# Nanobody variants against a ribonuclease P protein

The target is the protein component of ribonuclease P, the enzyme that trims precursor tRNAs, from Desulfotalea psychrophila. The site is an arginine-rich surface made of a helix face and the neighbouring strands and loops.

Target sequence: MERYRLPKTAFVRKGWEYDAVYRGGRRLHGVGFTIIYLLNSTENNRLGISVHRKLRGAVKRNRIKRIIRECFRLHRDIFPQKADIVFAVRPGFALSSPEQIRQAVGSLCGTPCGVCNEKA

Starting nanobody: QVQLVESGGALVQPGGSLRLSCAASGFTSDNYYSRWYRQAPGKEREWVAGIHSDYDDESYEDSVKGRFTISRDDARNTVYLQMNSLKPEDTAVYYCAKLEFEGDEPVKEYWGQGTQVTVSS

Predicted complex (target, then binder):
Amino acid sequence: MERYRLPKTAFVRKGWEYDAVYRGGRRLHGVGFTIIYLLNSTENNRLGISVHRKLRGAVKRNRIKRIIRECFRLHRDIFPQKADIVFAVRPGFALSSPEQIRQAVGSLCGTPCGVCNEKA
Amino acid sequence: QVQLVESGGALVQPGGSLRLSCAASGFTSDNYYSRWYRQAPGKEREWVAGIHSDYDDESYEDSVKGRFTISRDDARNTVYLQMNSLKPEDTAVYYCAKLEFEGDEPVKEYWGQGTQVTVSS
Repeated sequence: MERYRLPKTAFVRKGWEYDAVYRGGRRLHGVGFTIIYLLNSTENNRLGISVHRKLRGAVKRNRIKRIIRECFRLHRDIFPQKADIVFAVRPGFALSSPEQIRQAVGSLCGTPCGVCNEKA
Repeated sequence: QVQLVESGGALVQPGGSLRLSCAASGFTSDNYYSRWYRQAPGKEREWVAGIHSDYDDESYEDSVKGRFTISRDDARNTVYLQMNSLKPEDTAVYYCAKLEFEGDEPVKEYWGQGTQVTVSS
């Protein structure tokens, strides 16, 4: 179990990194969320999460972040590869489990995620 | 026509405080990402702080965390940078920028002309 724990380097952490993704990232639009991703110069993808201010309540917001991180931990390969990713959660987000997120993200990126790779 | 005008730059002693303002005219969107950048003489422009209208994610460059606060007043169409505990290395021209969105898609970016902040004794 602990060997599946993501290191801190798997996350978008610095404000200038979020800035770069917001300014230049490509968008994949889901229901109540958007995957924004910007190719990086490494072999690894990294995850950042932004939750819309209308989604109120610390418990709810932290649960949303937790299930998205868990989906990324378990199914990193369905997310855009070689990219910094901001998972932007908006009002209308109804996904409540890592598996629901996997299915929604997988359908945006295809199976395999050829669209994310081919448009790089 | 959209214009961003920075103001509030001044000469201040170390340990002092300033508040920079970035007033927008002609900007009518409620969906934007505003940032402050700075450029010291002989250095590249660096990102300082950012605030998104739709996401509660104010963010800061590591060297200004705990000293600087970005905020907004939508009624005045203005973004602020409160700078406390100023140091000589904060000396720079400070620029504001505003990225307009439709949904989560960026559509246009606007820049101000800059305001000078000088921290010296």

All structures here are computer models, and every effect on binding is predicted from them rather than measured. Numbering runs sequentially along each chain, with no antibody scheme.

In the starting design, which is the first lead, the framework and CDR1 meet the target helix around D19. CDR2 lies along target S50 to R53, and CDR3 reaches target R23, R27, H29, T34 and R90. Each step makes substitutions in the current lead, the best nanobody up to that point.

1. What happens with S to E at position 53, D to Y at position 56 and E to S at position 105? Together they are predicted to weaken binding greatly, and the starting design stays. Originally, binder S53 and D56 touch target R53, while binder E105 rests against target R27 and hydrogen-bonds to H29. The variant cannot be placed reliably on the target, and no single substitution can be blamed.

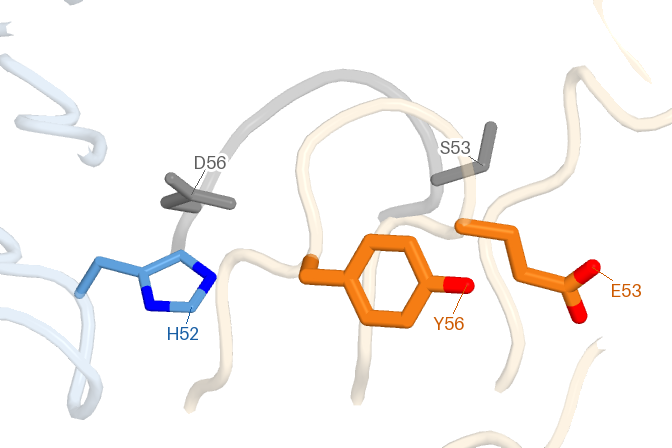
D to Y at position 56 and S to E at position 53 near target H52, with the old binder overlaid on the new pose (old side chains gray, new orange, target blue). In every panel, a dashed line is a polar contact in that particular model; the discussion ignores those that don't recur across predictions.

2. How does Y to F at position 55 fare? It is expected to help slightly, and the variant becomes the current lead. This CDR2 ring still sits against target S50, V51, H52 and A88, and now reaches Y22 too. Losing the hydroxyl may suit this partly nonpolar patch. Elsewhere, binder D104 gains a hydrogen bond to target H29.

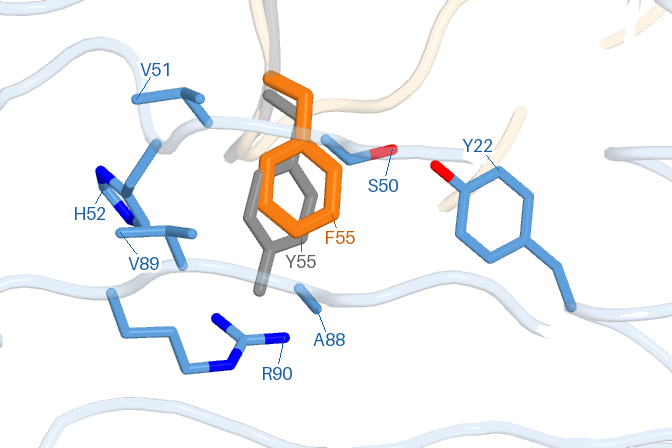
Y to F at position 55, among target Y22, S50, V51, H52 and A88.

3. What does D to L at position 57 do? Predicted binding is about the same, so the current lead stays. In CDR2, a hydrogen bond to target Y22 gives way to nonpolar contact with target Y18 and Y22, plausibly an even trade.

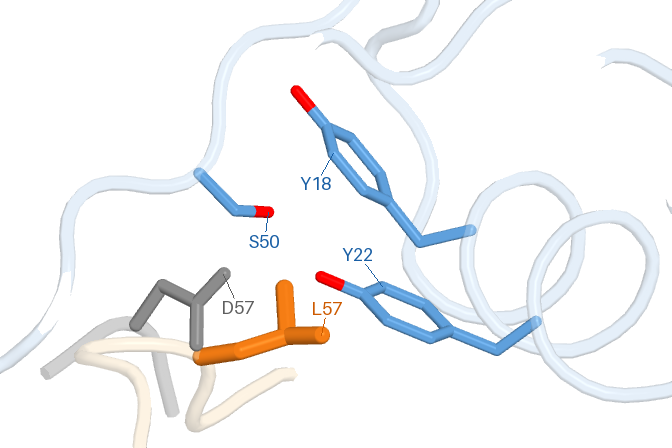
D to L at position 57, beside target Y18, Y22 and S50.

4. What about F to Y at position 55, E to Y at position 102 and K to R at position 108? The set is predicted to destabilize the complex severely and is dropped. Binder Y55 hydrogen-bonds to target R90 but leaves Y22, and binder D54 loses its salt bridge to that arginine. Neither CDR3 position touches the target steadily, before or after. Since Y and F differ little in step 2, the contacts do not explain so large a loss.

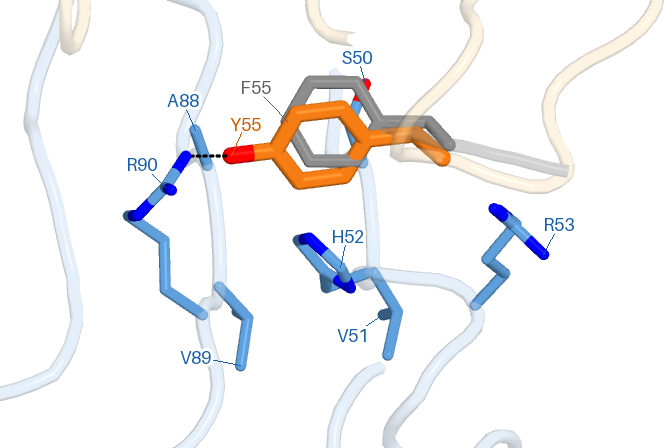
F to Y at position 55, with target S50, V51, H52, A88 and R90.

5. What follows from D to G at position 104? This substitution is expected to reduce affinity and is not kept. The CDR3 aspartate hydrogen-bonds to target H29 and T34 and forms a salt bridge with R90. Glycine retains only the backbone hydrogen bond to target R27, which suggests that the acidic side chain itself matters.

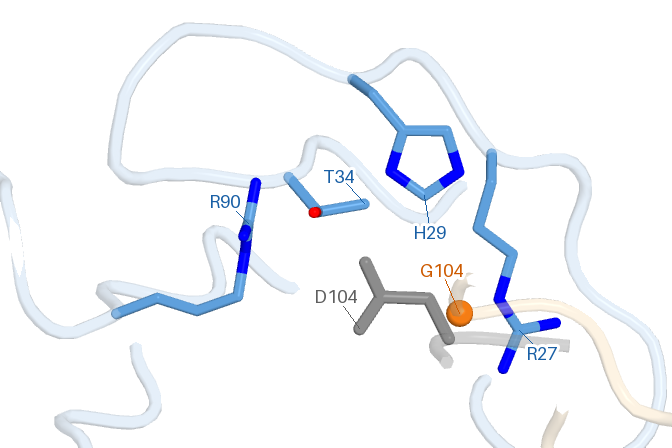
D to G at position 104, facing target R27, H29, T34 and R90.

6. How do N to D at position 31, F to Y at position 55 and D to L at position 57 combine? They are predicted to impair binding, leaving the current lead in place. Position 31 in CDR1 has no lasting target contact either way. Binder Y55 trades target Y22 for R90 and R53, and binder L57 lies against target Y18 and Y22. Links from binder Y33, D54 and D104 to target Y22, R90 and H29, respectively, disappear and may contribute to the loss.

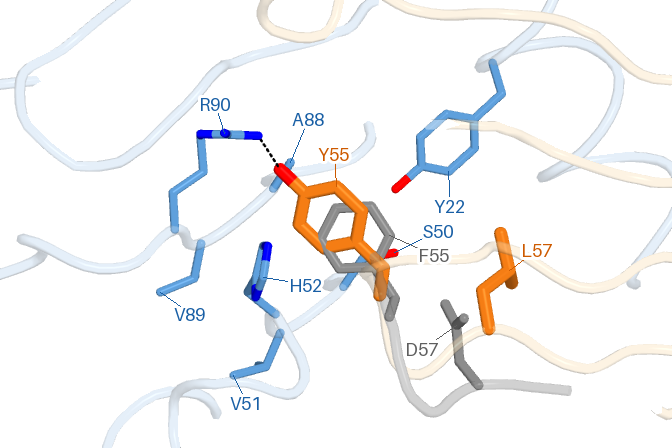
F to Y at position 55 and D to L at position 57, near target Y22, H52 and R90.

7. What is the effect of F to Q at position 55? It is expected to hurt badly, so F stays. The ring fits among target Y22, S50, V51, H52 and A88, whereas the glutamine variant yields no trustworthy model of the complex. A flexible, polar side chain probably cannot replace the broad aromatic face that F and Y share.

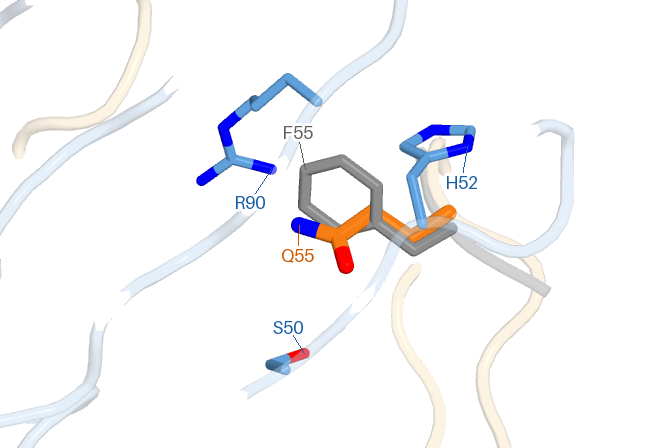
F to Q at position 55 near target S50, H52 and R90, with the old binder overlaid on the new pose.

8. Where does D to E at position 54 leave the design? Expected affinity is essentially unchanged, and D is retained. Either acid in this CDR2 position leans on target H52, pairs backbone to backbone with R53 and forms a salt bridge with R90, so the extra length seems to be tolerated.

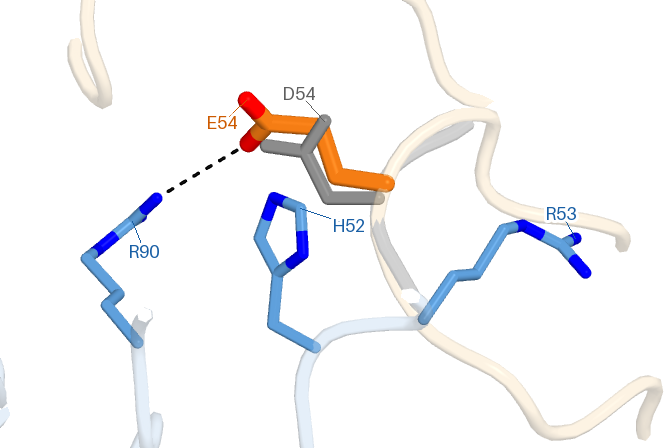
D to E at position 54, beside target H52, R53 and R90.

9. What comes of D to S at position 54, F to W at position 55 and D to Q at position 104? The trio is predicted to weaken binding sharply and is set aside. It removes the acids paired with target R90 and enlarges the ring beside target V51 and A88. Either change could be costly, but the modelled arrangement is too uncertain to tell.

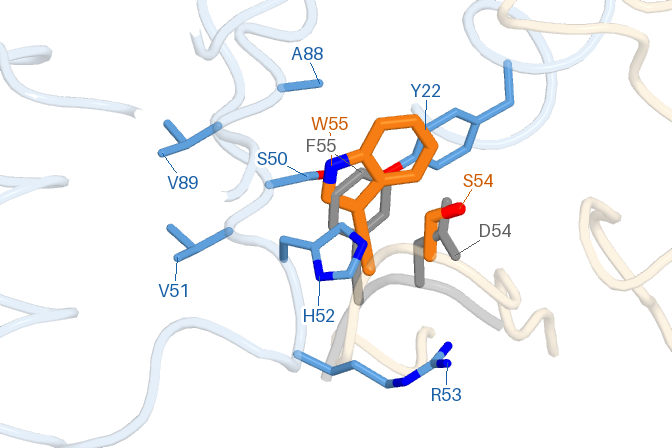
F to W at position 55 and D to S at position 54, near target Y22, V51, H52, R53 and A88.

10. How does D to Y at position 54 turn out? It is predicted to destabilize the complex, so the current lead holds. Tyrosine preserves the contacts with target H52 and R53, but meets R90 through packing and a hydrogen bond instead of a salt bridge. Binder S53 also loses its backbone hydrogen bond to target R53, hinting that the bulky ring disturbs the loop.

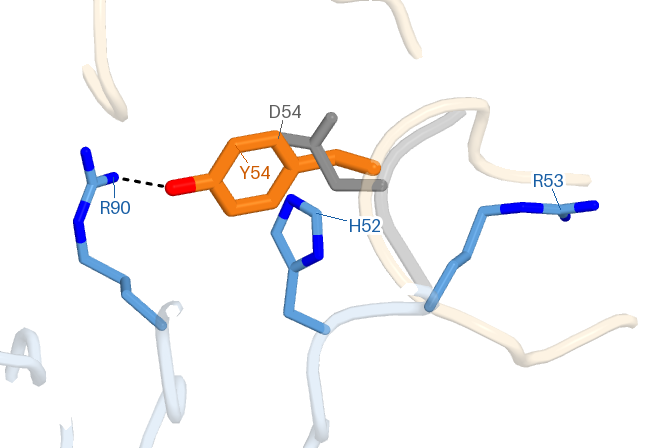
D to Y at position 54, with target H52, R53 and R90.

11. What happens with S to Y at position 53, D to H at position 54 and D to W at position 104? These are expected to reduce affinity greatly, and none is kept. The CDR2 backbone bonds to target R53 survive, but the salt bridges to R90 vanish. Binder W104 leaves target H29 and T34 to lie against H52, A88 and R90. Lost charge pairing is a plausible cause, though the substitutions are not tested separately.

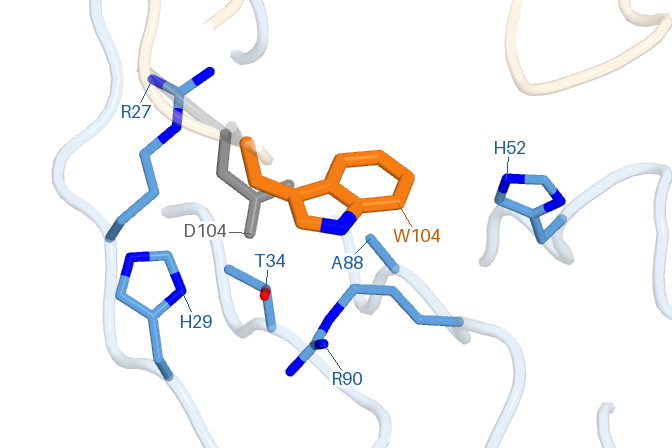
D to W at position 104, among target R27, H29, T34, H52, A88 and R90.

12. What does E to D at position 109 do? It is expected neither to help nor to hurt appreciably, and E stays. The CDR3 glutamate forms a salt bridge with target R23, which the shorter aspartate only grazes. That bridge may matter little, or new contacts from binder R35 and W47 to target D19 may compensate.

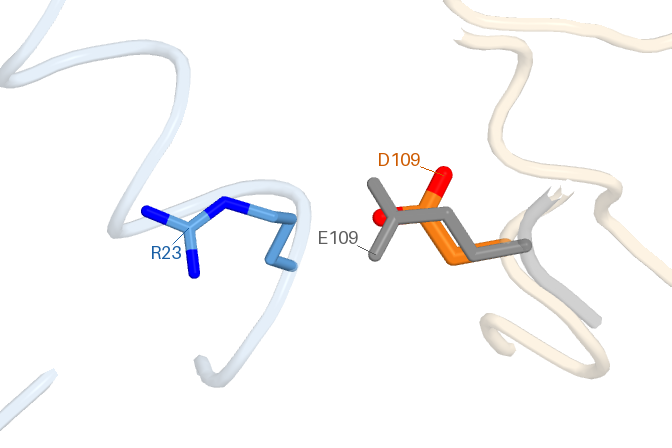
E to D at position 109, next to target R23.

13. How do S to Y at position 29, F to Y at position 55 and D to L at position 57 combine? They are predicted to strengthen binding, and all three pass into the current lead. Binder Y55 leaves target Y22 but adds contact with R90 and a backbone hydrogen bond to R53. Binder L57 replaces a hydrogen bond with packing against target Y18 and Y22. This variant differs from that of step 6 only at CDR1 positions 29 and 31. Neither touches the target steadily, so their contacts do not explain the opposite outcomes.

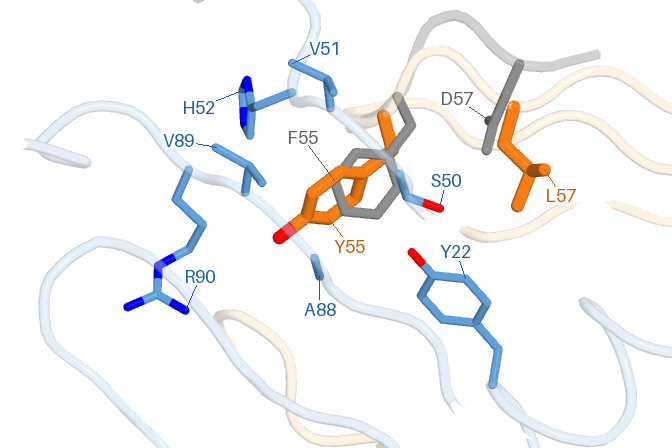
F to Y at position 55 and D to L at position 57, near target Y22, H52 and R90.

14. What about D to N at position 54? It is predicted to improve binding slightly and is carried forward. Both residues rest on target H52 and make backbone hydrogen bonds with it and R53, so the contacts show no cause. The aspartate has no salt bridge to target R90 after step 13, and a neutral residue of similar size may therefore cost nothing.

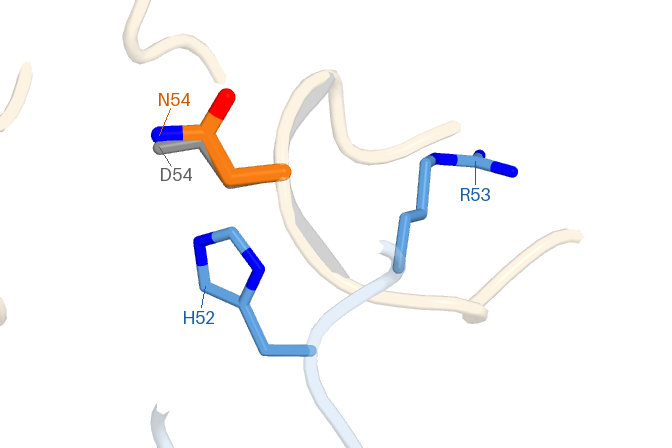
D to N at position 54, beside target H52 and R53.

15. What follows from R to N at position 35, D to W at position 56 and S to F at position 59? The combination is expected to hurt and is dropped. In CDR2, W56 spreads over target V51, R53 and R61, and F59 meets target G15 and Y18. However, salt bridges from binder positions 35, 56 and 62 to target D19, R61 and K14, respectively, are lost, with binder N35 offering only a hydrogen bond. The added packing apparently does not make up for them.

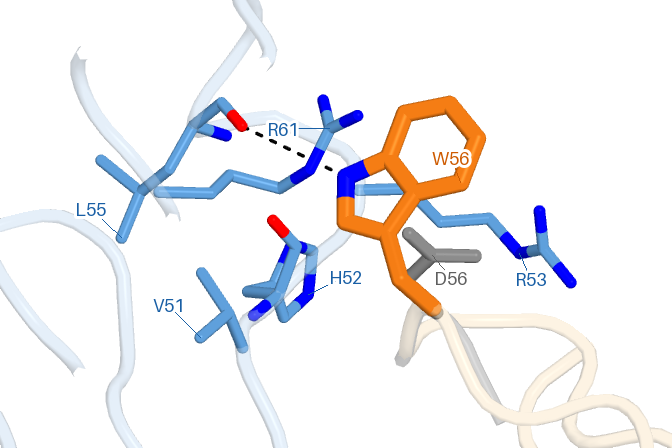
D to W at position 56, among target V51, H52, R53, L55 and R61.

The best design overall comes from step 14 and is predicted to bind far more strongly than the start. It carries S to Y at position 29, D to N at position 54 and D to L at position 57, with position 55 back at its original Y.

Final nanobody: QVQLVESGGALVQPGGSLRLSCAASGFTYDNYYSRWYRQAPGKEREWVAGIHSNYDLESYEDSVKGRFTISRDDARNTVYLQMNSLKPEDTAVYYCAKLEFEGDEPVKEYWGQGTQVTVSS

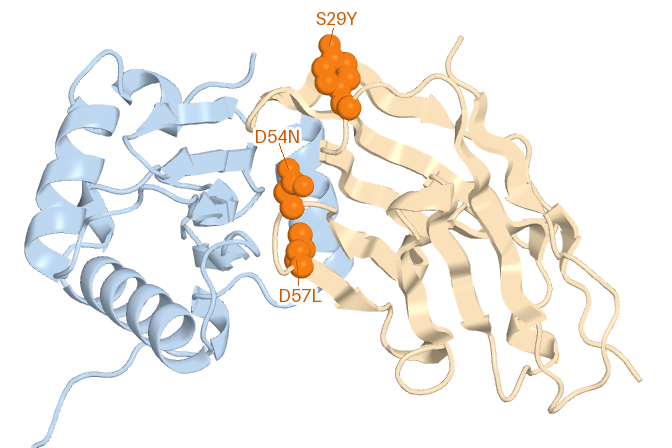
The whole final complex, with the target pale blue, the binder pale orange and side chains that differ from the start as orange spheres.

What, then, does this target want from a binder? In CDR2, the predictions favor Y or F at position 55, set against target S50, V51, H52 and A88, with the surrounding backbone hydrogen-bonded to target V51 through R53. Position 54 suits a modest polar side chain such as N, D or E. L at position 57, against target Y18 and Y22, is neutral alone and favored in company with Y at positions 29 and 55.

In CDR3, the predictions favor D at position 104, facing target T34 and R90. The best model also pairs binder R35, D56 and D62 with target D19, R61 and K14, although none of these is tested alone. The choices to avoid are Q at position 55, Y at position 54, G at position 104, and combinations that give up salt bridges for aromatic bulk.